The target was a YbjN domain-containing protein from Mycobacteriaceae.

Target sequence: MNELIEDYLRNRGVRYFRGHHDDEFFYFVDFLVGAYRGRLNVHLEVRGARHDAVRVSISPDRFYPAEQRDQLTGLAARWNAGTPCVDALVFDSSDPALVGVGARASRRPGDLAGVTDFVDRAVESSIELFGLMKSATLPDPQARAGLRDAG

Starting minibinder: SKEEKFRKVMDQLFEAYDNGEDIDEVLKFIKKNLDKKIVKEVEKIVEKYEDNEDAIRAIFKLIMRAFFKMMFKAD

This is the structural model for those sequences.
């Protein structure tokens, strides 16, 4: 599995960091989808007794005001209730005024094509998830305009 | 927050590796931003590795692992 992950990362042309031991890979993914630009922090971890499982953990470079925690948690619950490629997560920060978000998945991909499909889909799905979270926390101009018109 | 300081250090480590910067400059930046406990672990890595790139890679792994542990809490 470790060799398959290294082949995947080399094929992507990303610079990655790996421990001495080991079963973990860390790297960044820069992205631009429409107007949504950002960077993902990515952790790939080989797991299982046979070293045949891969866990992907992904976090964007964005924290949210703690006031938005319930909104983000609700969105994460709706996302997870579907059949997502990645599970949505909402975390407390060491700063009580902030919350963080993340995405996580595990698979046993079997070969390089499987690793490529799994990790690429996890990254793409994470960008979609984090884009929804960003949009859900923006002020709604139409809702504000509707309130004024109703009054 | 601690998470934001770790992320800032990760950005600087990535730039230092990209630009071939000396490990001593990276260490100065880490000392300014992270607590003494992490600094001591980083100093052990610097003493252990003679190759500058290997040292930066090991430090980056240490910092990234701490960041993910703090964010995801469970592992």
């Amino acid at each position: 599995m470790n060799e398959l992950i290294e082949d995947y990362l080399r094929n992507r042309g990303v610079r990655y960091f790996r421990g001495h031991h080991d079963d973990e890979f860390f790297y960044f993914v820069d992205f631009l989808v429409g107007a949504y630009r950002g960077r993902l922090n990515v952790h790939l971890e080989v797991r299982g007794a046979r070293h045949d499982a891969v866990r992907v953990s992904i976090s964007p470079d964005r924290f949210y005001p703690a006031e938005q925690r319930d909104q983000l948690t609700g969105l994460a619950a709706r996302w997870n209730a579907g059949t997502p490629c990645v599970d949505a997560l909402v975390f407390d920060s060491s700063d009580p005024a902030l919350v963080g978000v993340g995405a996580r998945a595990s698979r046993r991909p079997g070969d390089l094509a499987g690793v490529t499909d799994f990790v690429d889909r996890a990254v793409e799905s994470s960008i979609e998830l984090f884009g929804l979270m960003k949009s859900a926390t923006l002020p709604d101009p139409q809702a504000r305009a509707g309130l004024r018109d109703a009054g | 927050s601690k998470e934001e300081k770790f992320r800032k250090v990760m950005d600087q480590l990535f730039e230092a590796y990209d630009n071939g910067e000396d490990i001593d400059e990276v260490l100065k930046f880490i000392k300014k931003n992270l607590d003494k406990k992490i600094v001591k672990e980083v100093e052990k890595i610097v003493e252990k590795y003679e190759d500058n790139e290997d040292a930066i890679r090991a430090i980056f792994k240490l910092i990234m692992r701490a960041f993910f542990k703090m964010m995801f809490k469970a592992d």

All structures and changes in binding described here were predicted by computation, and none was measured.

The first mutant, K61->E with F72->W, gave a predicted loss against its parent, the starting design, and could not be placed reliably on the target. Binder K61 had formed a salt bridge with target D22, and binder F72 had rested against target S57, L89, F91, G102 and R104. Charge repulsion or an oversized ring could each have unsettled helix 4, which held both replacements.

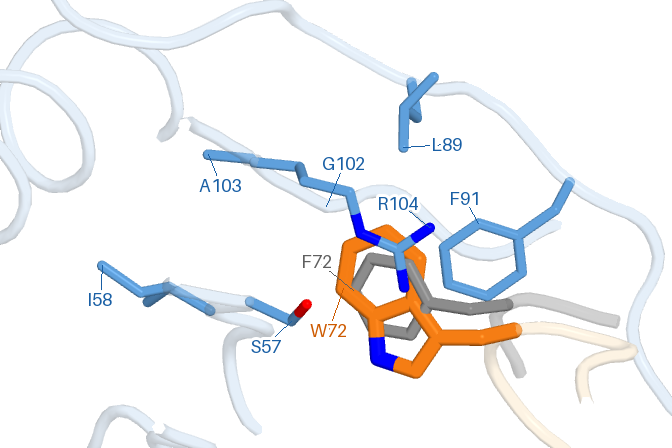
F72->W near target S57, L89, F91 and R104, with the old side chain gray, the new one orange and target residues blue. Each close-up shows one of several predicted models, with close polar atoms joined by dashes; only those that persist from model to model count as bonds in the text.

F14->V with R57->W left predicted binding about the same, and the parent was kept. On helix 1, valine still touched target F17 but no longer reached R15 or F28. On helix 4, tryptophan extended its contact from target F17 to Y16 and R18. The two effects may have cancelled.

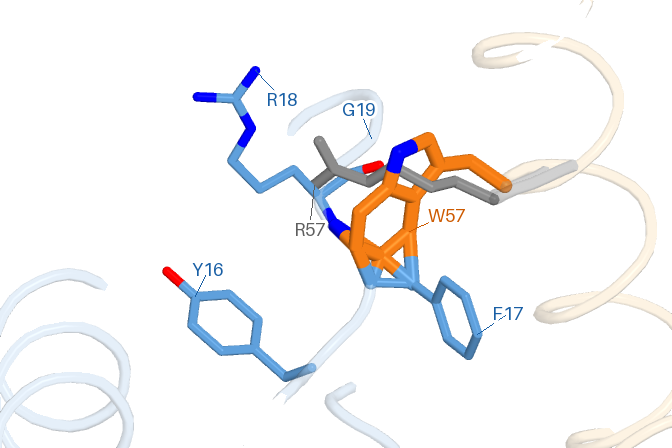
R57->W beside target Y16, F17, R18 and G19.

F72->L alone produced a predicted loss, with no dependable binding pose. Leucine kept the position hydrophobic, so the target strands around L89, F91 and R104 probably favored the larger, flat ring of phenylalanine.

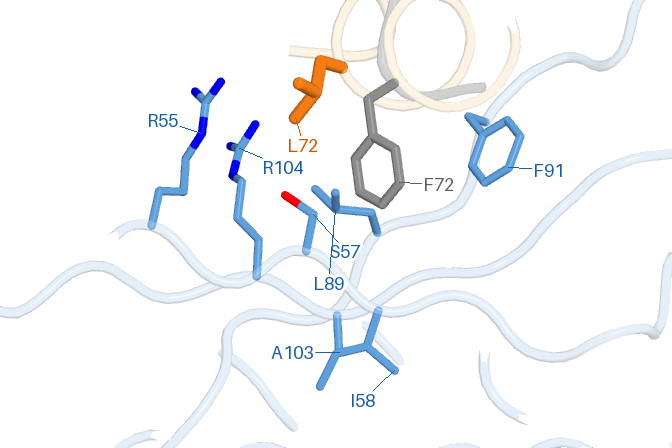
F72->L with target S57, L89, F91 and R104.

Pairing F60->I with F67->Y on helix 4 brought a predicted gain, and this mutant became the parent. Isoleucine stayed against target F17 but left F28, while tyrosine kept the contact with target N41 and added a hydrogen bond to S59. Binder M64 also reached target Y27. The new hydroxyl plausibly suited this polar patch, although neither replacement was tested alone.

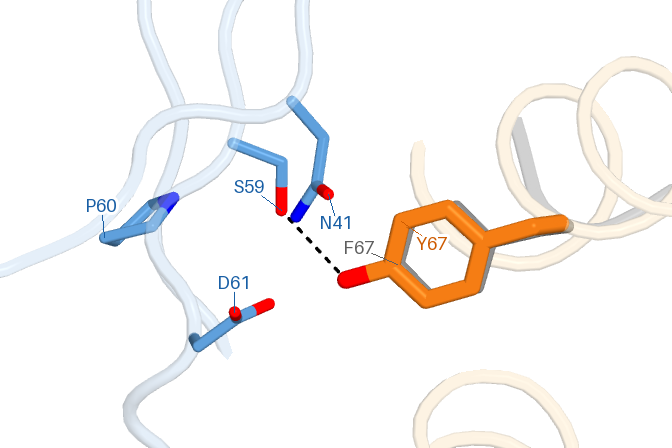
F67->Y near target N41, S59, P60 and D61.

D11->W with F68->Q led to a large predicted loss and an uncertain pose. In the parent, binder D11 had paired with target R39, and binder F68 had lain across target F26, N41, V42, H43 and S57. Removing the charge from helix 1 or the broad aromatic contact from helix 4 could each have been costly.

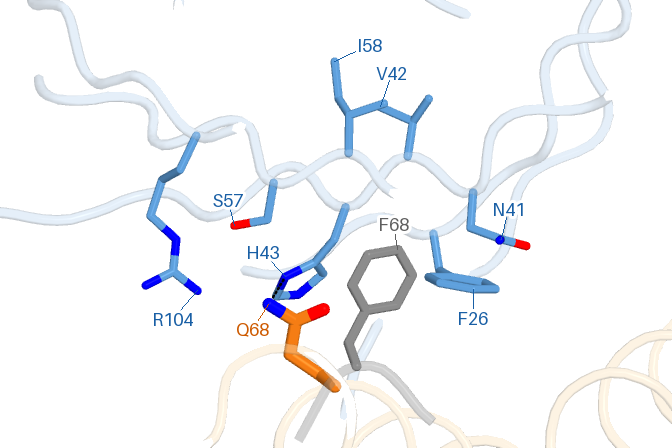
F68->Q among target F26, N41, V42, H43 and S57.

For S1->Q with E3->S, the result was a large predicted loss, and the binder found no settled position. Binder S1 had only grazed the target, whereas E3, early in helix 1, had touched target F63, S93 and S94 and hydrogen-bonded to S94, including its backbone. That made the shortening of E3 the likelier cause.

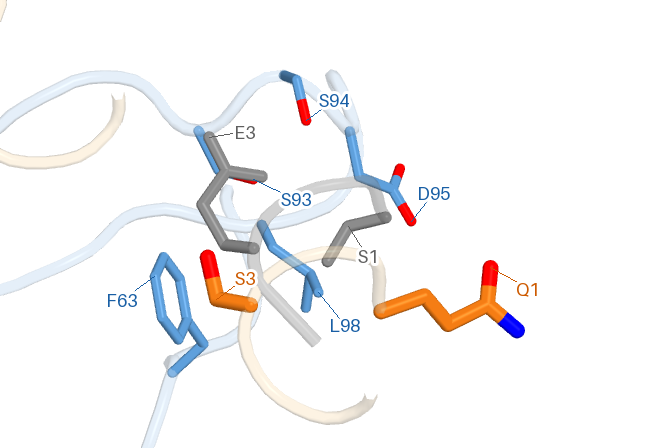
S1->Q and E3->S beside target F63, S93, S94, D95 and L98.

The mutant carrying E4->G and D75->E showed a predicted loss. Glycine gave up the contact with target F63 and may have loosened helix 1. At the binder's C-terminus, glutamate did not maintain the aspartate's salt bridge to target R104, despite having the same charge. The contact of binder M64 with target Y27 and the hydrogen bond from binder Y67 to target S59 also disappeared.

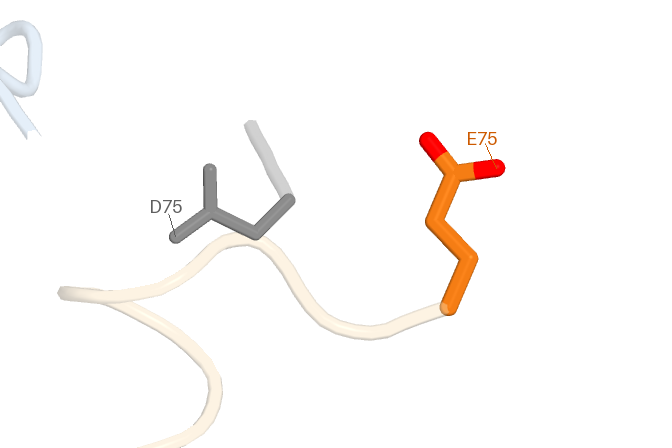
D75->E, with the old binder overlaid on the new pose and no target residue near enough to draw.

E4->Q with M71->A caused a large predicted loss and left no trustworthy model of the complex. Both original side chains had leaned on target F63, one from helix 1 and the other from helix 4. Alanine probably covered that ring less well than methionine, but its effect could not be separated from that of the glutamine.

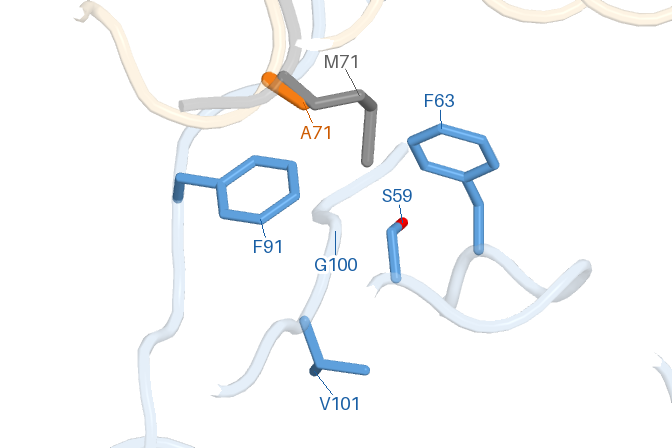
M71->A near target S59, F63, F91 and G100.

Combining F14->Y and R65->M gave a large predicted loss, with the binding pose unresolved. Binder F14 had sat against target F17 and F28, where an added hydroxyl may have been hard to accommodate. Binder R65 had lain along target E24 and F26 and formed a salt bridge with E24, which neutral methionine could not supply.

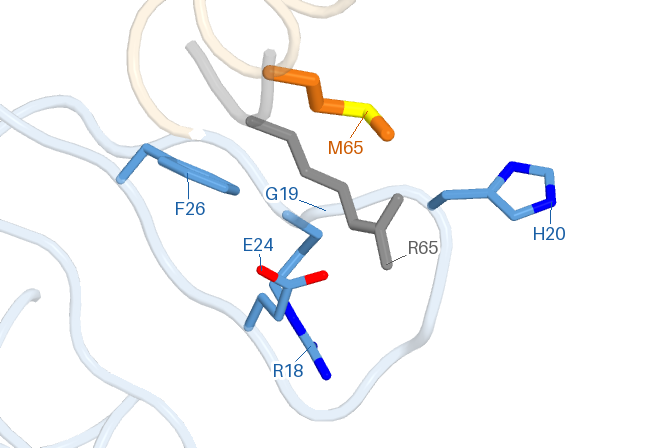
R65->M beside target R18, H20, E24 and F26.

E3->S with M10->I came out as a predicted loss. Serine still touched target F63 but lost the contacts with S93 and S94, hydrogen bonds included. Binder K2 also let go of target S94, and binder K61 of target D22. New contacts from binder I10 to target F28 and from binder F72 to target S59 apparently did not compensate. Both mutants containing E3->S had fared poorly, suggesting that glutamate helped hold helix 1 against this target loop.

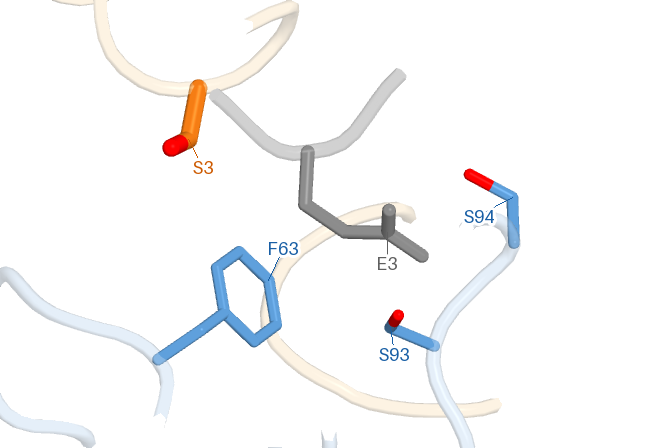
E3->S with target F63, S93 and S94.

M10->R with K61->A yielded a large predicted gain, and both replacements passed into the parent. On helix 1, methionine had only brushed target N41. Arginine lay against target F28, hydrogen-bonded to N41 and formed a salt bridge with D61, despite approaching the like charge of target R39. On helix 4, alanine gave up target G19 and the salt bridge to D22 but stayed against R18 and F26.

Neighboring contacts shifted too: binder R7 reached target F63, binder F72 reached target S59, binder M64 traded target Y27 for N41, and binder Y67 lost its hydrogen bond. Arginine's long stem and charged tip seemed well matched to a site that was part aromatic and part polar, though the alanine may also have contributed.

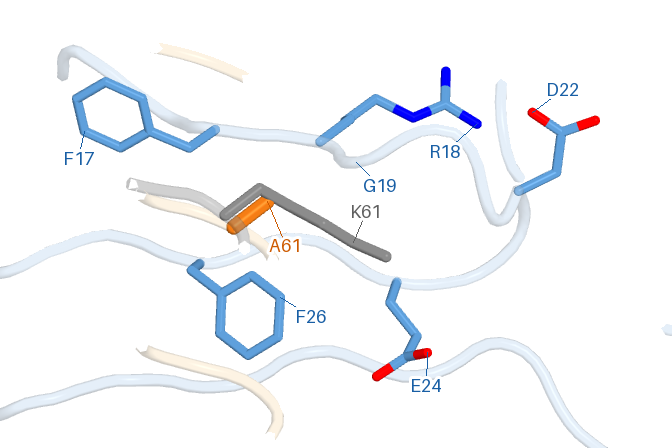
K61->A near target R18, G19, D22 and F26.

K2->M made no appreciable difference to predicted binding and was not retained. Packing against target S94 was lost, as was the contact of binder A61 with target R18. The hydrogen bond to target S94 survived because it came from the binder's backbone, which probably explains why the side chain mattered little.

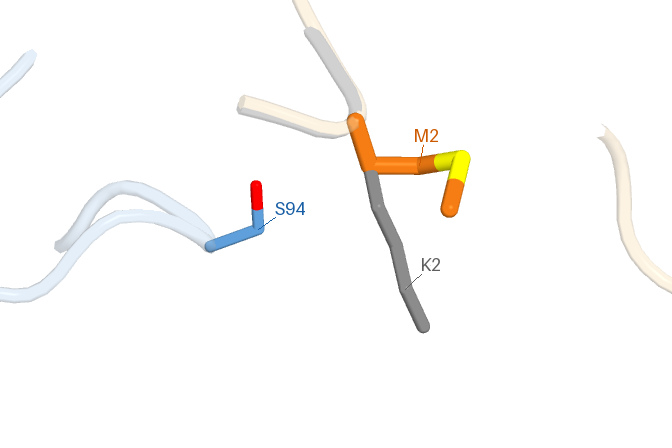
K2->M beside target S94.

With R10->N and R65->V, the prediction was a large loss. The short, neutral asparagine kept no steady contact where arginine had engaged target F28, N41 and D61. Valine retained target F26 but lost H21 and the salt bridge to E24, and binder A61 slipped from target R18. Each replacement removed a charge pair, so either could have been responsible.

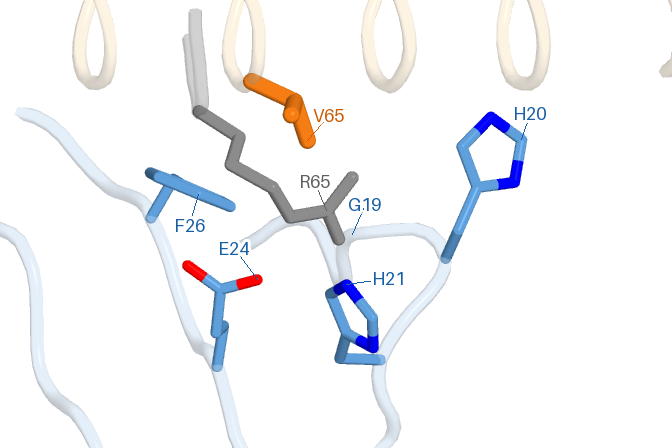
R65->V near target H20, H21, E24 and F26.

R57->W with M64->L resulted in a large predicted loss. Tryptophan touched target R15 as well as F17, while leucine kept target F26 and F28 but lost N41. Binder A61 came away from target R18 and F26. Since R57->W had appeared earlier in a neutral mutant, branched leucine may have fitted less well than flexible methionine, but the different parent and partner replacement left this uncertain.

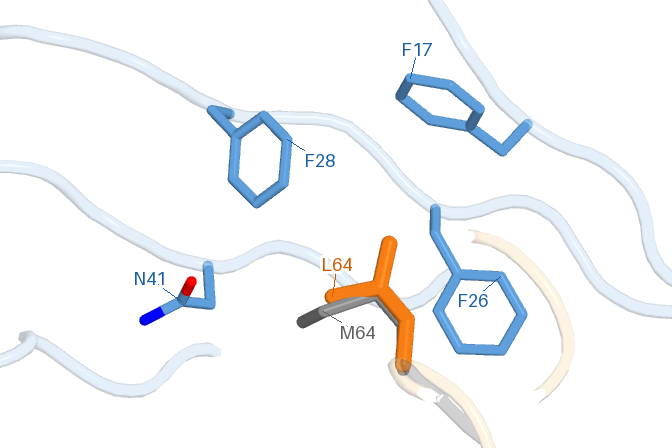
M64->L among target F17, F26, F28 and N41.

After R57->S with R65->K, predicted binding was essentially unchanged, and the parent stayed. Serine made only glancing contact with target F17, suggesting that a long side chain was dispensable there. Lysine lost target H21 but preserved the contact with F26 and the salt bridge to E24. Set beside the methionine and valine mutants, this pointed to positive charge as the useful feature at binder position 65.

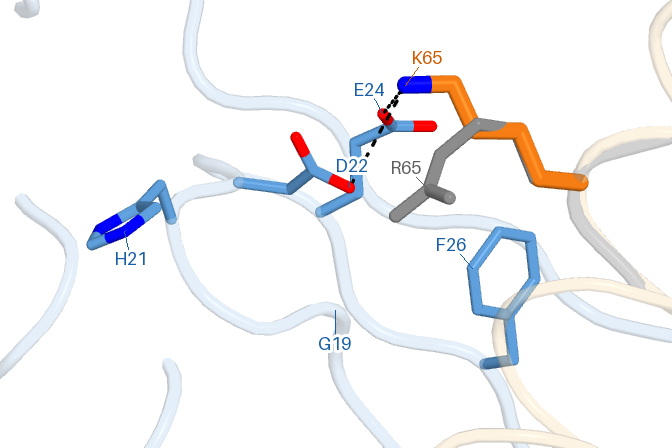
R65->K beside target H21, D22, E24 and F26.

On its own, R7->L delivered a predicted gain and was carried forward. Leucine remained against target D61 but no longer touched F63. Binder E4 picked up target F63, although it neared the like charge of target D95, which binder S1 now touched. Hydrogen bonds from binder E3 to target S93 and from the backbone of binder D75 to target R55 were lost. These mixed changes did not clearly explain the gain. One possibility was reduced crowding of positive charge near binder R10 and target R39.

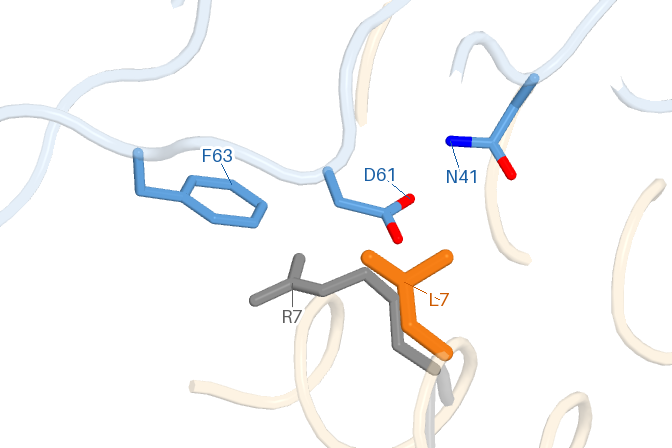
R7->L near target N41, D61 and F63.

That mutant was the best design overall. It carried R7->L, M10->R, F60->I, K61->A and F67->Y, and showed a large predicted gain over the start. Its interface was confidently modelled and again included the hydrogen bond from binder Y67 to target S59.

Final minibinder: SKEEKFLKVRDQLFEAYDNGEDIDEVLKFIKKNLDKKIVKEVEKIVEKYEDNEDAIRAIIALIMRAYFKMMFKAD

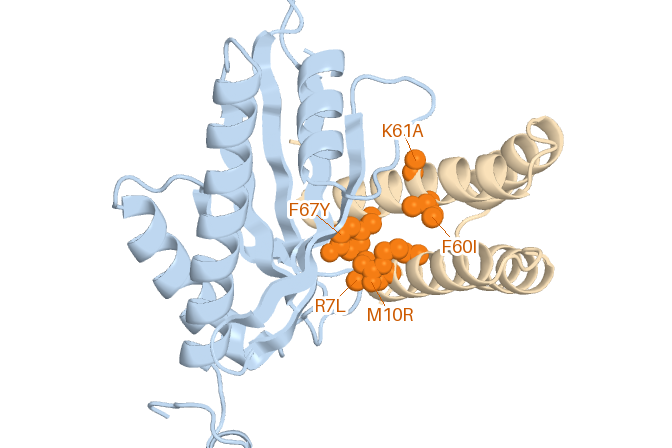
The whole final complex, with the target pale blue, the binder pale orange and side chains that differ from the start as orange spheres.

Overall, the predictions favored a binder that laid a largely hydrophobic face of helix 4 across the target's strands. That face used M64 against target F26, F28 and N41, F68 against target F26, H43 and S57, M71 against target F63, and F72 against target L89 and F91. Only the preference for phenylalanine over leucine at binder position 72 was shown in isolation. Alongside these, the favored binder had F14 and I60 on target F17, a small A61 near target F26, and Y67 offering a hydroxyl to target S59.

Around this core, the predictions favored polar side chains that could reach specific partners: glutamate at binder position 3 for target S94, arginine at 10 for target N41 and D61, and arginine or lysine at 65 for target E24. Binder D11 remained paired with target R39, and binder D75 with target R55 and R104. Leucine was preferred to arginine at binder position 7, while positions 2 and 57 appeared more tolerant. The changes to avoid, mostly inferred from paired replacements, were resizing the side chains at binder positions 64, 71 and 72, making 68 polar, shortening 3 or 10, and removing the positive charge at 65.